Side-chain chemistry of a minibinder against V-type ATP synthase subunit C

The chosen site on V-type ATP synthase subunit C from Thermoplasmata posed a problem of mixed chemistry. Its nonpolar side chains lay among lysines, arginines, glutamates and glutamines, so a binder had to cover greasy surface without stranding polar groups away from water. A 73-residue minibinder was varied in steps, each compared with the best design so far, here called the working design. All structures and outcomes were computed, and none came from a binding measurement.

The target sequence was: MFEILDYLMWFTAVTLLSIAVGFMSWKVAPYFKFAYPTAKVQAIGNPFVREKELQQLLESKSLDSFKNNLNSFKDYSVEGVTAAEIQRSLDQHFLRAVRMIQKDGPKKLRKFYDAYLEIVDGGMIKHVLKAKIMEEEIKEELPVILPESKEVIGIIKSTPLEELVSVLKERGFDEEVVEALKDGGKDVVALDVAMDKWFLGKLKSVKTPREVTKIKNEFVARLMDIRNIRNLLRAKQLGYRREDCEKLFIAEGQEVPRWMFKEMVTADGSGSLIDVLQGTFYFPFLKKELDRGGGEKSMQPFENALDKALLEVAGSLSIKNFPLFGPLLRFIIAKEFEIRNLKVIAKGIEENVGVGRIKPLLIMEE

The starting binder was: MRSLYEFLRSSDDDDSSPELRFYAYPLFYEGNAADALFEYARSSGVSPSKRDLLRKLFLWIGYIDLADAIADL

Here is the predicted structure of the unmutated complex.
Amino acid sequence: MFEILDYLMWFTAVTLLSIAVGFMSWKVAPYFKFAYPTAKVQAIGNPFVREKELQQLLESKSLDSFKNNLNSFKDYSVEGVTAAEIQRSLDQHFLRAVRMIQKDGPKKLRKFYDAYLEIVDGGMIKHVLKAKIMEEEIKEELPVILPESKEVIGIIKSTPLEELVSVLKERGFDEEVVEALKDGGKDVVALDVAMDKWFLGKLKSVKTPREVTKIKNEFVARLMDIRNIRNLLRAKQLGYRREDCEKLFIAEGQEVPRWMFKEMVTADGSGSLIDVLQGTFYFPFLKKELDRGGGEKSMQPFENALDKALLEVAGSLSIKNFPLFGPLLRFIIAKEFEIRNLKVIAKGIEENVGVGRIKPLLIMEE
Amino acid sequence: MRSLYEFLRSSDDDDSSPELRFYAYPLFYEGNAADALFEYARSSGVSPSKRDLLRKLFLWIGYIDLADAIADL
Repeated sequence: MFEILDYLMWFTAVTLLSIAVGFMSWKVAPYFKFAYPTAKVQAIGNPFVREKELQQLLESKSLDSFKNNLNSFKDYSVEGVTAAEIQRSLDQHFLRAVRMIQKDGPKKLRKFYDAYLEIVDGGMIKHVLKAKIMEEEIKEELPVILPESKEVIGIIKSTPLEELVSVLKERGFDEEVVEALKDGGKDVVALDVAMDKWFLGKLKSVKTPREVTKIKNEFVARLMDIRNIRNLLRAKQLGYRREDCEKLFIAEGQEVPRWMFKEMVTADGSGSLIDVLQGTFYFPFLKKELDRGGGEKSMQPFENALDKALLEVAGSLSIKNFPLFGPLLRFIIAKEFEIRNLKVIAKGIEENVGVGRIKPLLIMEE
Repeated sequence: MRSLYEFLRSSDDDDSSPELRFYAYPLFYEGNAADALFEYARSSGVSPSKRDLLRKLFLWIGYIDLADAIADL
């Protein structure tokens, strides 16, 4: 009897100790996985060209001067003679930056970065689909980052409209997207919503290390909030009926649940819709543009406000999840907007339109 | 029939301008120039054929409200 009790006590003690050691090792491992890529991102510093350096870029008299200034200020190695060539070089720079973080970080996050880059190219894929539906030909090479996106665009351009639905379904396009293309895709906003649901759904479903899953889920939920608001503002501007607007809901986000979305649907005009968002992270950005007379001609000021809100979300996540995933995510988001700004500046210099026409189009952290 | 591609390349057209090529071009990068493009077209005046191309551009990038408004200029 005593020998059996001593055996059980020893077995219990060894088991508990092994569990405690395993638990402690499990808690420390994530910091090592993120240390190297986080240190690299911190060594690069702020992605945005600001103040004096931005003014020098804006006042560049040629694309050669623009390239020389940019390459001297930042970690860029931009090449090209025309604005289009420079913009492709900037896209390759962005892709290399994302691939660096992907390579140096946890392998479980690799699919997240791939899914995010698909969303980045998704805007151009939507434009090509809309042009195809409207029977407009796009002859020029379109700016996308991923080779897979370029292949998809090529298929859309070369496929007759009557065959497009079956070809895209065979290629693995989401069934809701394929359904939105039927009947000639008369509902352009429904196509946008179906595409957003598909890409954001893929991003949400990516499995991540346990220590960063909460931050990943919050980021995706914030993207869903932003897309829900953007799509609804556009649909109401187009005069959609309330029951049709309700169908545009992508998913519950961080601060915009279905009940709040339904309240926005019933609101009359942009002002009432934005007032429903009072207390949310997005309200101050949208209210500022509304007070400036935004929405009178188009939804563009509100879309710009939501882009600025996304930059602020990325900053918040960087603080909340330091030094793990948050800083990497903020770097990628900020770099994406910086690349957009540099592309606009390059085209503005090529066309010689002046700083007064270029500068208002830039989206920056406040 | 004039395509969007020919519109963007046409520097010798009476309605073609560096400003129009600039504003129309950035719309491929998330449409943040849509208001500026519309306002430029309104203030400087564009031919009926150019207005139809701009209407198609706005429909293509998803600004149907601007597409309807440009047709009324």

In the first step, glutamate in place of Arg21 and lysine in place of Ala33 in the binder greatly weakened predicted binding. Arg21, in the second helix, had formed a salt bridge with target Glu351, and Ala33, in a loop, had rested on target Leu361. The variant could not be placed reliably. Setting like charges together and bringing a charge to a leucine were both plausible costs.

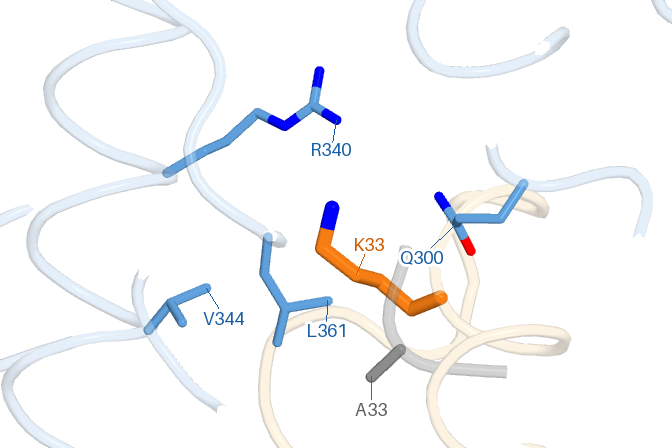
Lysine in place of Ala33 near target Arg340, Val344 and Leu361, with the old side chain gray, the new one orange and target residues blue. Throughout, dashed lines are the polar contacts of just the one model drawn; the text goes by what most predictions agree on, which may be fewer bonds.

The outcome of leucine in place of Tyr29, tyrosine in place of Asn32, leucine in place of Ala34 and arginine in place of Glu39 was a large predicted loss of binding, with no dependable pose. Binder Tyr29 had hydrogen-bonded to target Gln87, Asn32 had bonded to the backbone of target Leu361, and Glu39 had paired with target Lys297, while Ala34 had only grazed the surface. Several polar links were thus put at risk together.

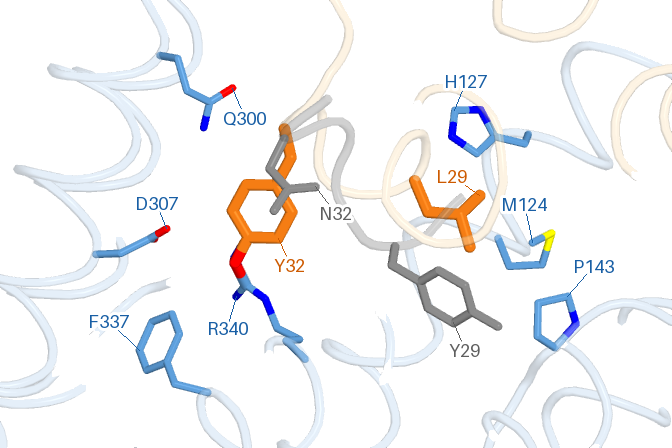
Tyrosine in place of Asn32 and leucine in place of Tyr29, with target Met124, Pro143, Gln300 and Arg340.

By the model's reckoning, arginine in place of Tyr25 with methionine in place of Leu66 made a far weaker binder, whose position was uncertain. Binder Tyr25 had hydrogen-bonded to target Gln87 and lain against Lys347, which might have repelled an arginine. Binder Leu66, in the fifth helix, had touched target Ser298.

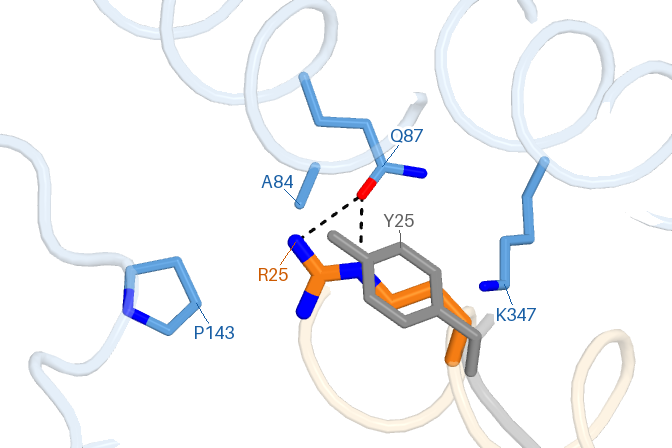
Arginine in place of Tyr25, with target Gln87 and Lys347.

Methionine in place of Tyr63 and glutamine in place of Leu66 sharply reduced predicted binding. Methionine could not reproduce the hydrogen bond from the binder's loop tyrosine to target Glu303, and glutamine made the side chain at target Ser298 polar. Without a trustworthy pose, the cause remained open.

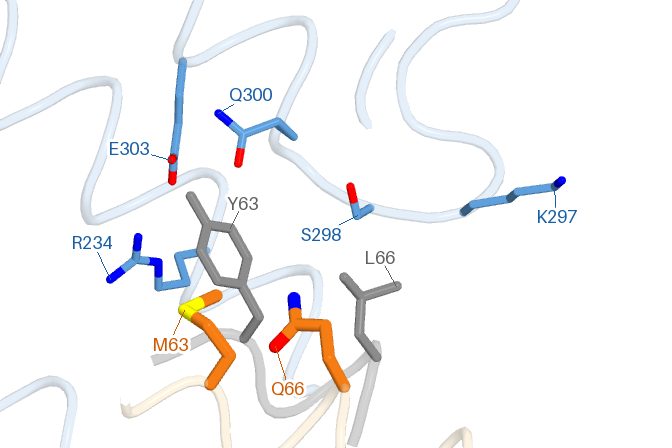
Methionine in place of Tyr63 and glutamine in place of Leu66, laid onto the earlier pose near target Ser298 and Glu303.

Serine in place of Pro18 with phenylalanine in place of Glu30 produced a gain in predicted binding, and both mutations entered the working design. In the binder's second helix, Ser18 kept the proline's contact with target Glu351 and added a hydrogen bond to its backbone. Whereas Glu30 had touched only target Arg340, Phe30 also reached Lys343 and Val344, suggesting that a ring suited the valine and the hydrocarbon stems of the basic residues. The pose shifted as well, bringing binder Phe28 against target His127, so neither mutation could take sole credit.

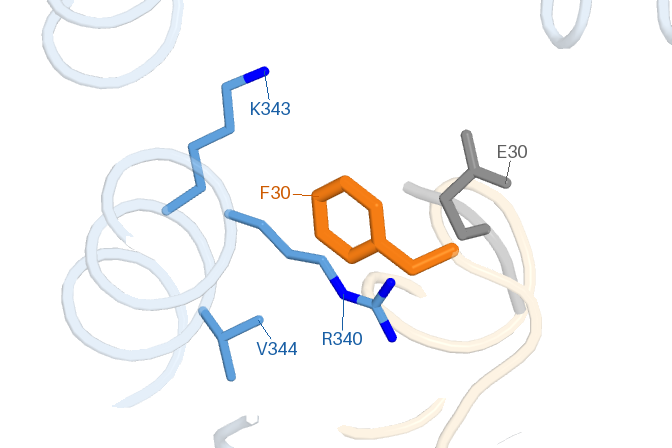
Phenylalanine in place of Glu30, with target Arg340, Lys343 and Val344.

The variant with leucine in place of Ile61 and valine in place of Leu66 was computed to bind far more weakly. Position 61, in the fourth helix, exchanged a backbone hydrogen bond to target Arg234 for one to Lys130, while position 66 left target Lys297 and Ser298 for Leu238. Binder Asn32 and Ala33 lost their hold on target Leu361. These conservative mutations may have altered how the binder's helices sat on the target.

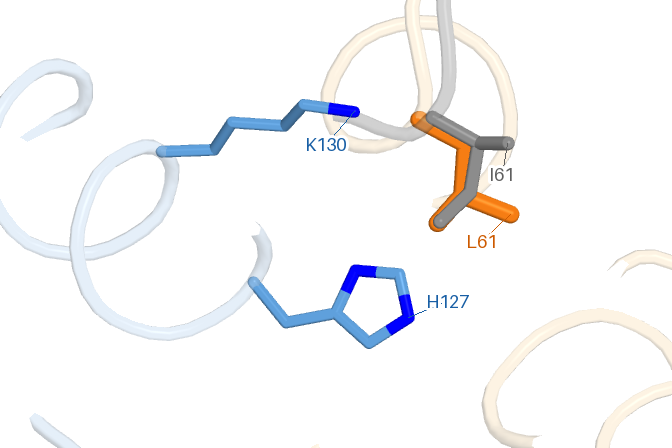
Leucine in place of Ile61 beside target His127 and Lys130, with the old binder laid onto the new pose.

Tyrosine in place of Arg9 and proline in place of Ile64 left predicted binding about as it was, and were not retained. In the first helix, Arg9 had scarcely reached target Ala84, whereas the tyrosine lay against it and hydrogen-bonded to Gln87. Binder Pro64 kept contact with target Leu238 but not Gln237. Gains and losses may have cancelled.

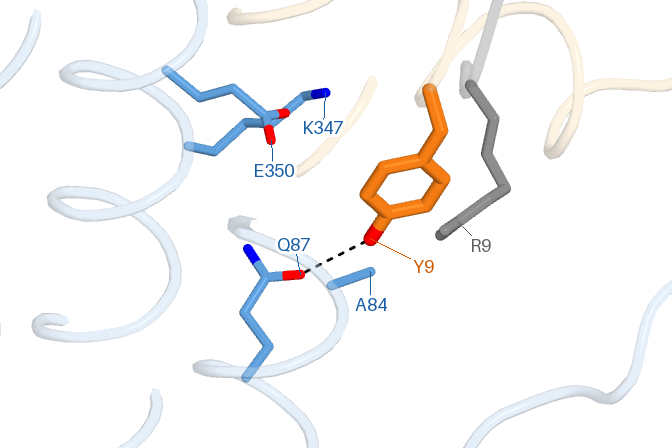
Tyrosine in place of Arg9, with target Ala84 and Gln87.

The outcome of valine in place of Pro26 and leucine in place of Trp60 was stronger predicted binding, and the pair was carried forward. Val26 settled onto target Val344 and Leu361, which the proline had only brushed, a plausible benefit of matching nonpolar surfaces. Leu60, in the fourth helix, gave up the tryptophan's hydrogen bond to target His127 and its contact with Met134, but still touched His127 and Ala131 and made a backbone hydrogen bond to Lys130. The large ring was evidently dispensable in this combination.

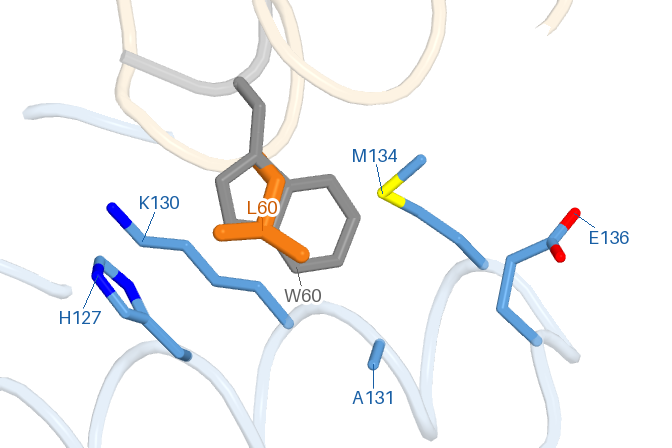
Leucine in place of Trp60, with target His127, Lys130, Ala131 and Met134.

By the model's reckoning, isoleucine in place of Leu4, tyrosine in place of Arg9, and arginine in place of both Lys56 and Tyr63 gave a stronger binder, which became the working design. Ile4 met target Glu136 and bonded to it through the backbone, where the leucine had made no lasting contact, and Tyr9 again covered target Ala84. Arg56 preserved the lysine's salt bridge to target Glu136. Arg63 abandoned hydrogen bonds to target Gln300 and Glu303 for contact with Gln237, so losing the tyrosine's bonds was tolerable. Better seating of the first helix may have helped, although no mutation was isolated.

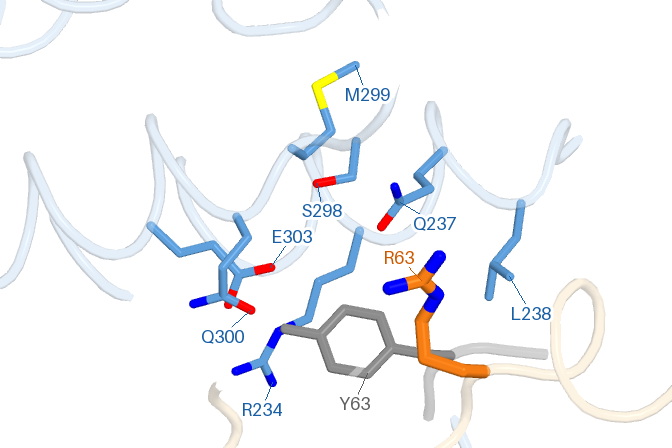
Arginine in place of Tyr63, with target Gln237, Gln300 and Glu303.

Lysine in place of Arg2, arginine in place of both Tyr5 and Tyr9, and asparagine in place of Asp65 weakened predicted binding. Both new arginines formed salt bridges with target Glu140, but the tyrosines' contacts with target Leu142 and Ala84 disappeared. Binder position 2 lost its faint touch on target Glu136, and Asn65 gained a hydrogen bond to the backbone of target Arg234. The added ion pairs perhaps failed to repay the lost nonpolar packing.

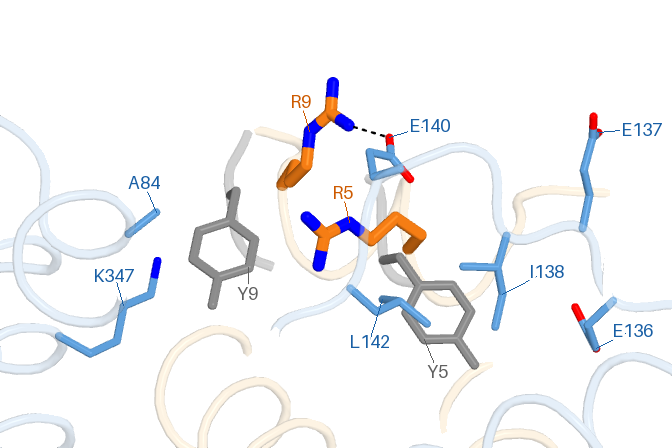
Arginine in place of Tyr5 and Tyr9, with target Ala84, Glu140 and Leu142.

Glutamate in place of Asp35 with proline in place of Ile64 brought no real change in predicted binding, and the working design stood. In the third helix, the longer acid kept the hydrogen bond to target Ser298 and added packing there. Pro64 reached target Val188 and Leu238 where the isoleucine had made only glancing contact, while binder Arg63 left target Gln237.

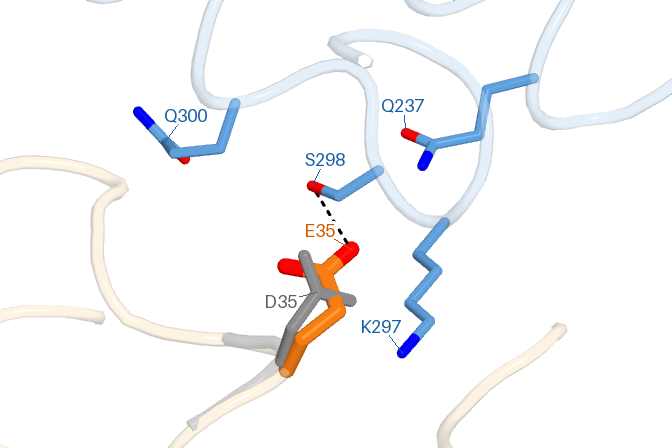
Glutamate in place of Asp35, with target Gln237 and Ser298.

The variant with glutamine in place of Ala33, asparagine in place of Asp35, phenylalanine in place of Leu60 and leucine in place of Gly62 was modelled as a far weaker binder. Asn35 lost the aspartate's hydrogen bond to target Ser298, and Phe60 lacked the leucine's contact with target Met134. Yet Gln33 added contact with target Gln300, and Leu62 pressed on target Leu238, where glycine had hardly reached. The contacts did not explain so large a decline.

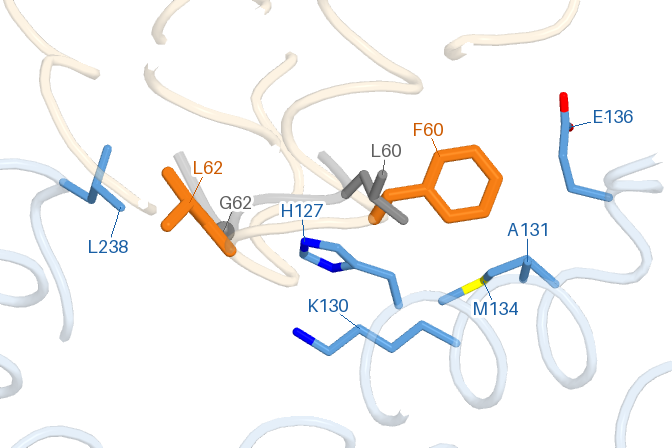
Phenylalanine in place of Leu60 and leucine in place of Gly62, with target Lys130, Ala131, Met134 and Leu238.

Leucine in place of Phe22, methionine in place of Phe30, lysine in place of Asn32 and aspartate in place of Leu60 severely weakened predicted binding, leaving no credible pose. Binder Phe22 had spanned the target surface from Val344 to Leu361, Phe30 had covered Val344 and its basic neighbours, and Asn32 had touched Gln300. An acid at position 60 seemed ill suited to target Ala131 and Met134, though its share of the loss was unknown.

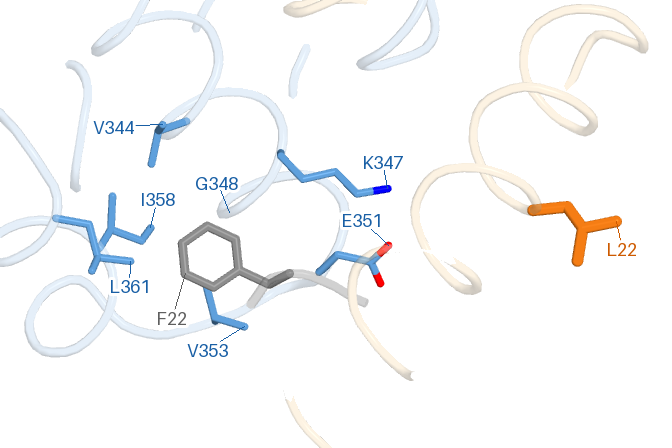
Leucine in place of Phe22, laid onto the earlier pose among target Val344, Val353, Ile358 and Leu361.

The outcome of leucine in place of both Glu19 and Phe22 was essentially unchanged predicted binding, and neither mutation was kept. Leu22 held target Lys347, Gly348, Val353 and Leu361 but no longer reached Val344, Glu351 or Ile358. Leu19 traded a salt bridge with target Arg357 for added packing on Val353, possibly compensating. Leucine at position 22 was therefore unlikely to explain the preceding loss by itself.

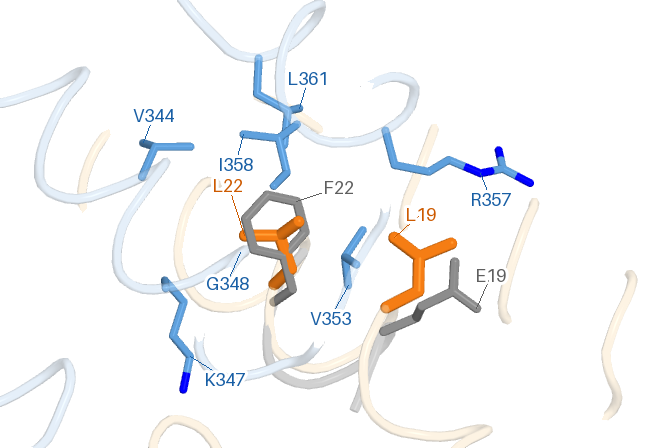
Leucine in place of Phe22 and Glu19, with target Val353, Arg357 and Leu361.

By the model's reckoning, tyrosine in place of Ile4 with glutamine in place of Phe28 made a weaker binder, and it was set aside. Binder position 4 moved from target Glu136 to hydrogen-bond with His127. Gln28 still touched target Met124 but lost the phenylalanine's packing and backbone bond at His127. Either loss could have contributed.

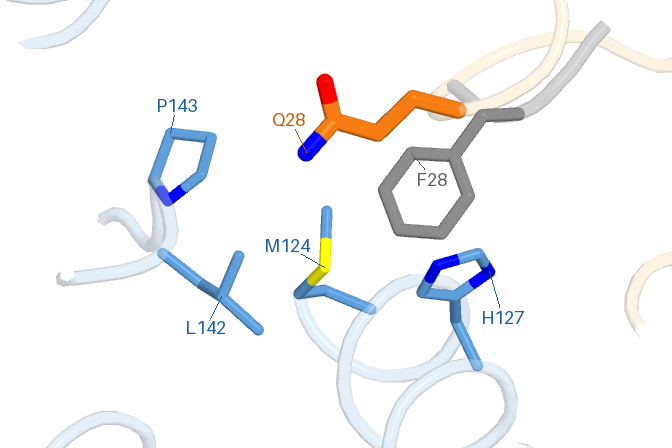
Glutamine in place of Phe28, with target Met124 and His127.

The best design overall combined the mutations of the fifth, eighth and ninth steps. It was predicted to bind far better than the start, with a confidently modelled interface.

Its sequence was: MRSIYEFLYSSDDDDSSSELRFYAYVLFYFGNAADALFEYARSSGVSPSKRDLLRRLFLLIGRIDLADAIADL

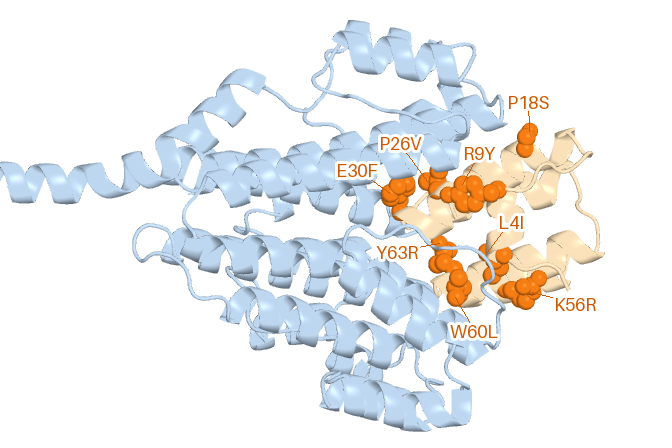
The final complex, with the target pale blue, the binder pale orange and side chains that differ from the start as orange spheres.

The predictions favored an interface carried by the binder's second helix, although mutations always came in groups and individual preferences remained inferences. Nonpolar side chains at 22, 26 and 30 covered the target surface around Val344 and Leu361, with phenylalanine at 22 replaceable by leucine alongside Leu19. Aromatic rings at 25, 28 and 29 met target Gln87, Met124, His127 and Pro143. On the flanks, the favored binder had tyrosines at 5 and 9 against target Leu142 and Ala84, and leucine at 60 against Ala131 and Met134. Its polar links included Ser18 and Arg21 to target Glu351, Asp35 or a glutamate to Ser298, and a basic residue at 56 to Glu136. The predictions argued against trading these rings for charged or polar side chains, placing like charges opposite each other, or putting a charge at 33 or 60. They also counselled caution at Leu66, since every variant that replaced it fared far worse.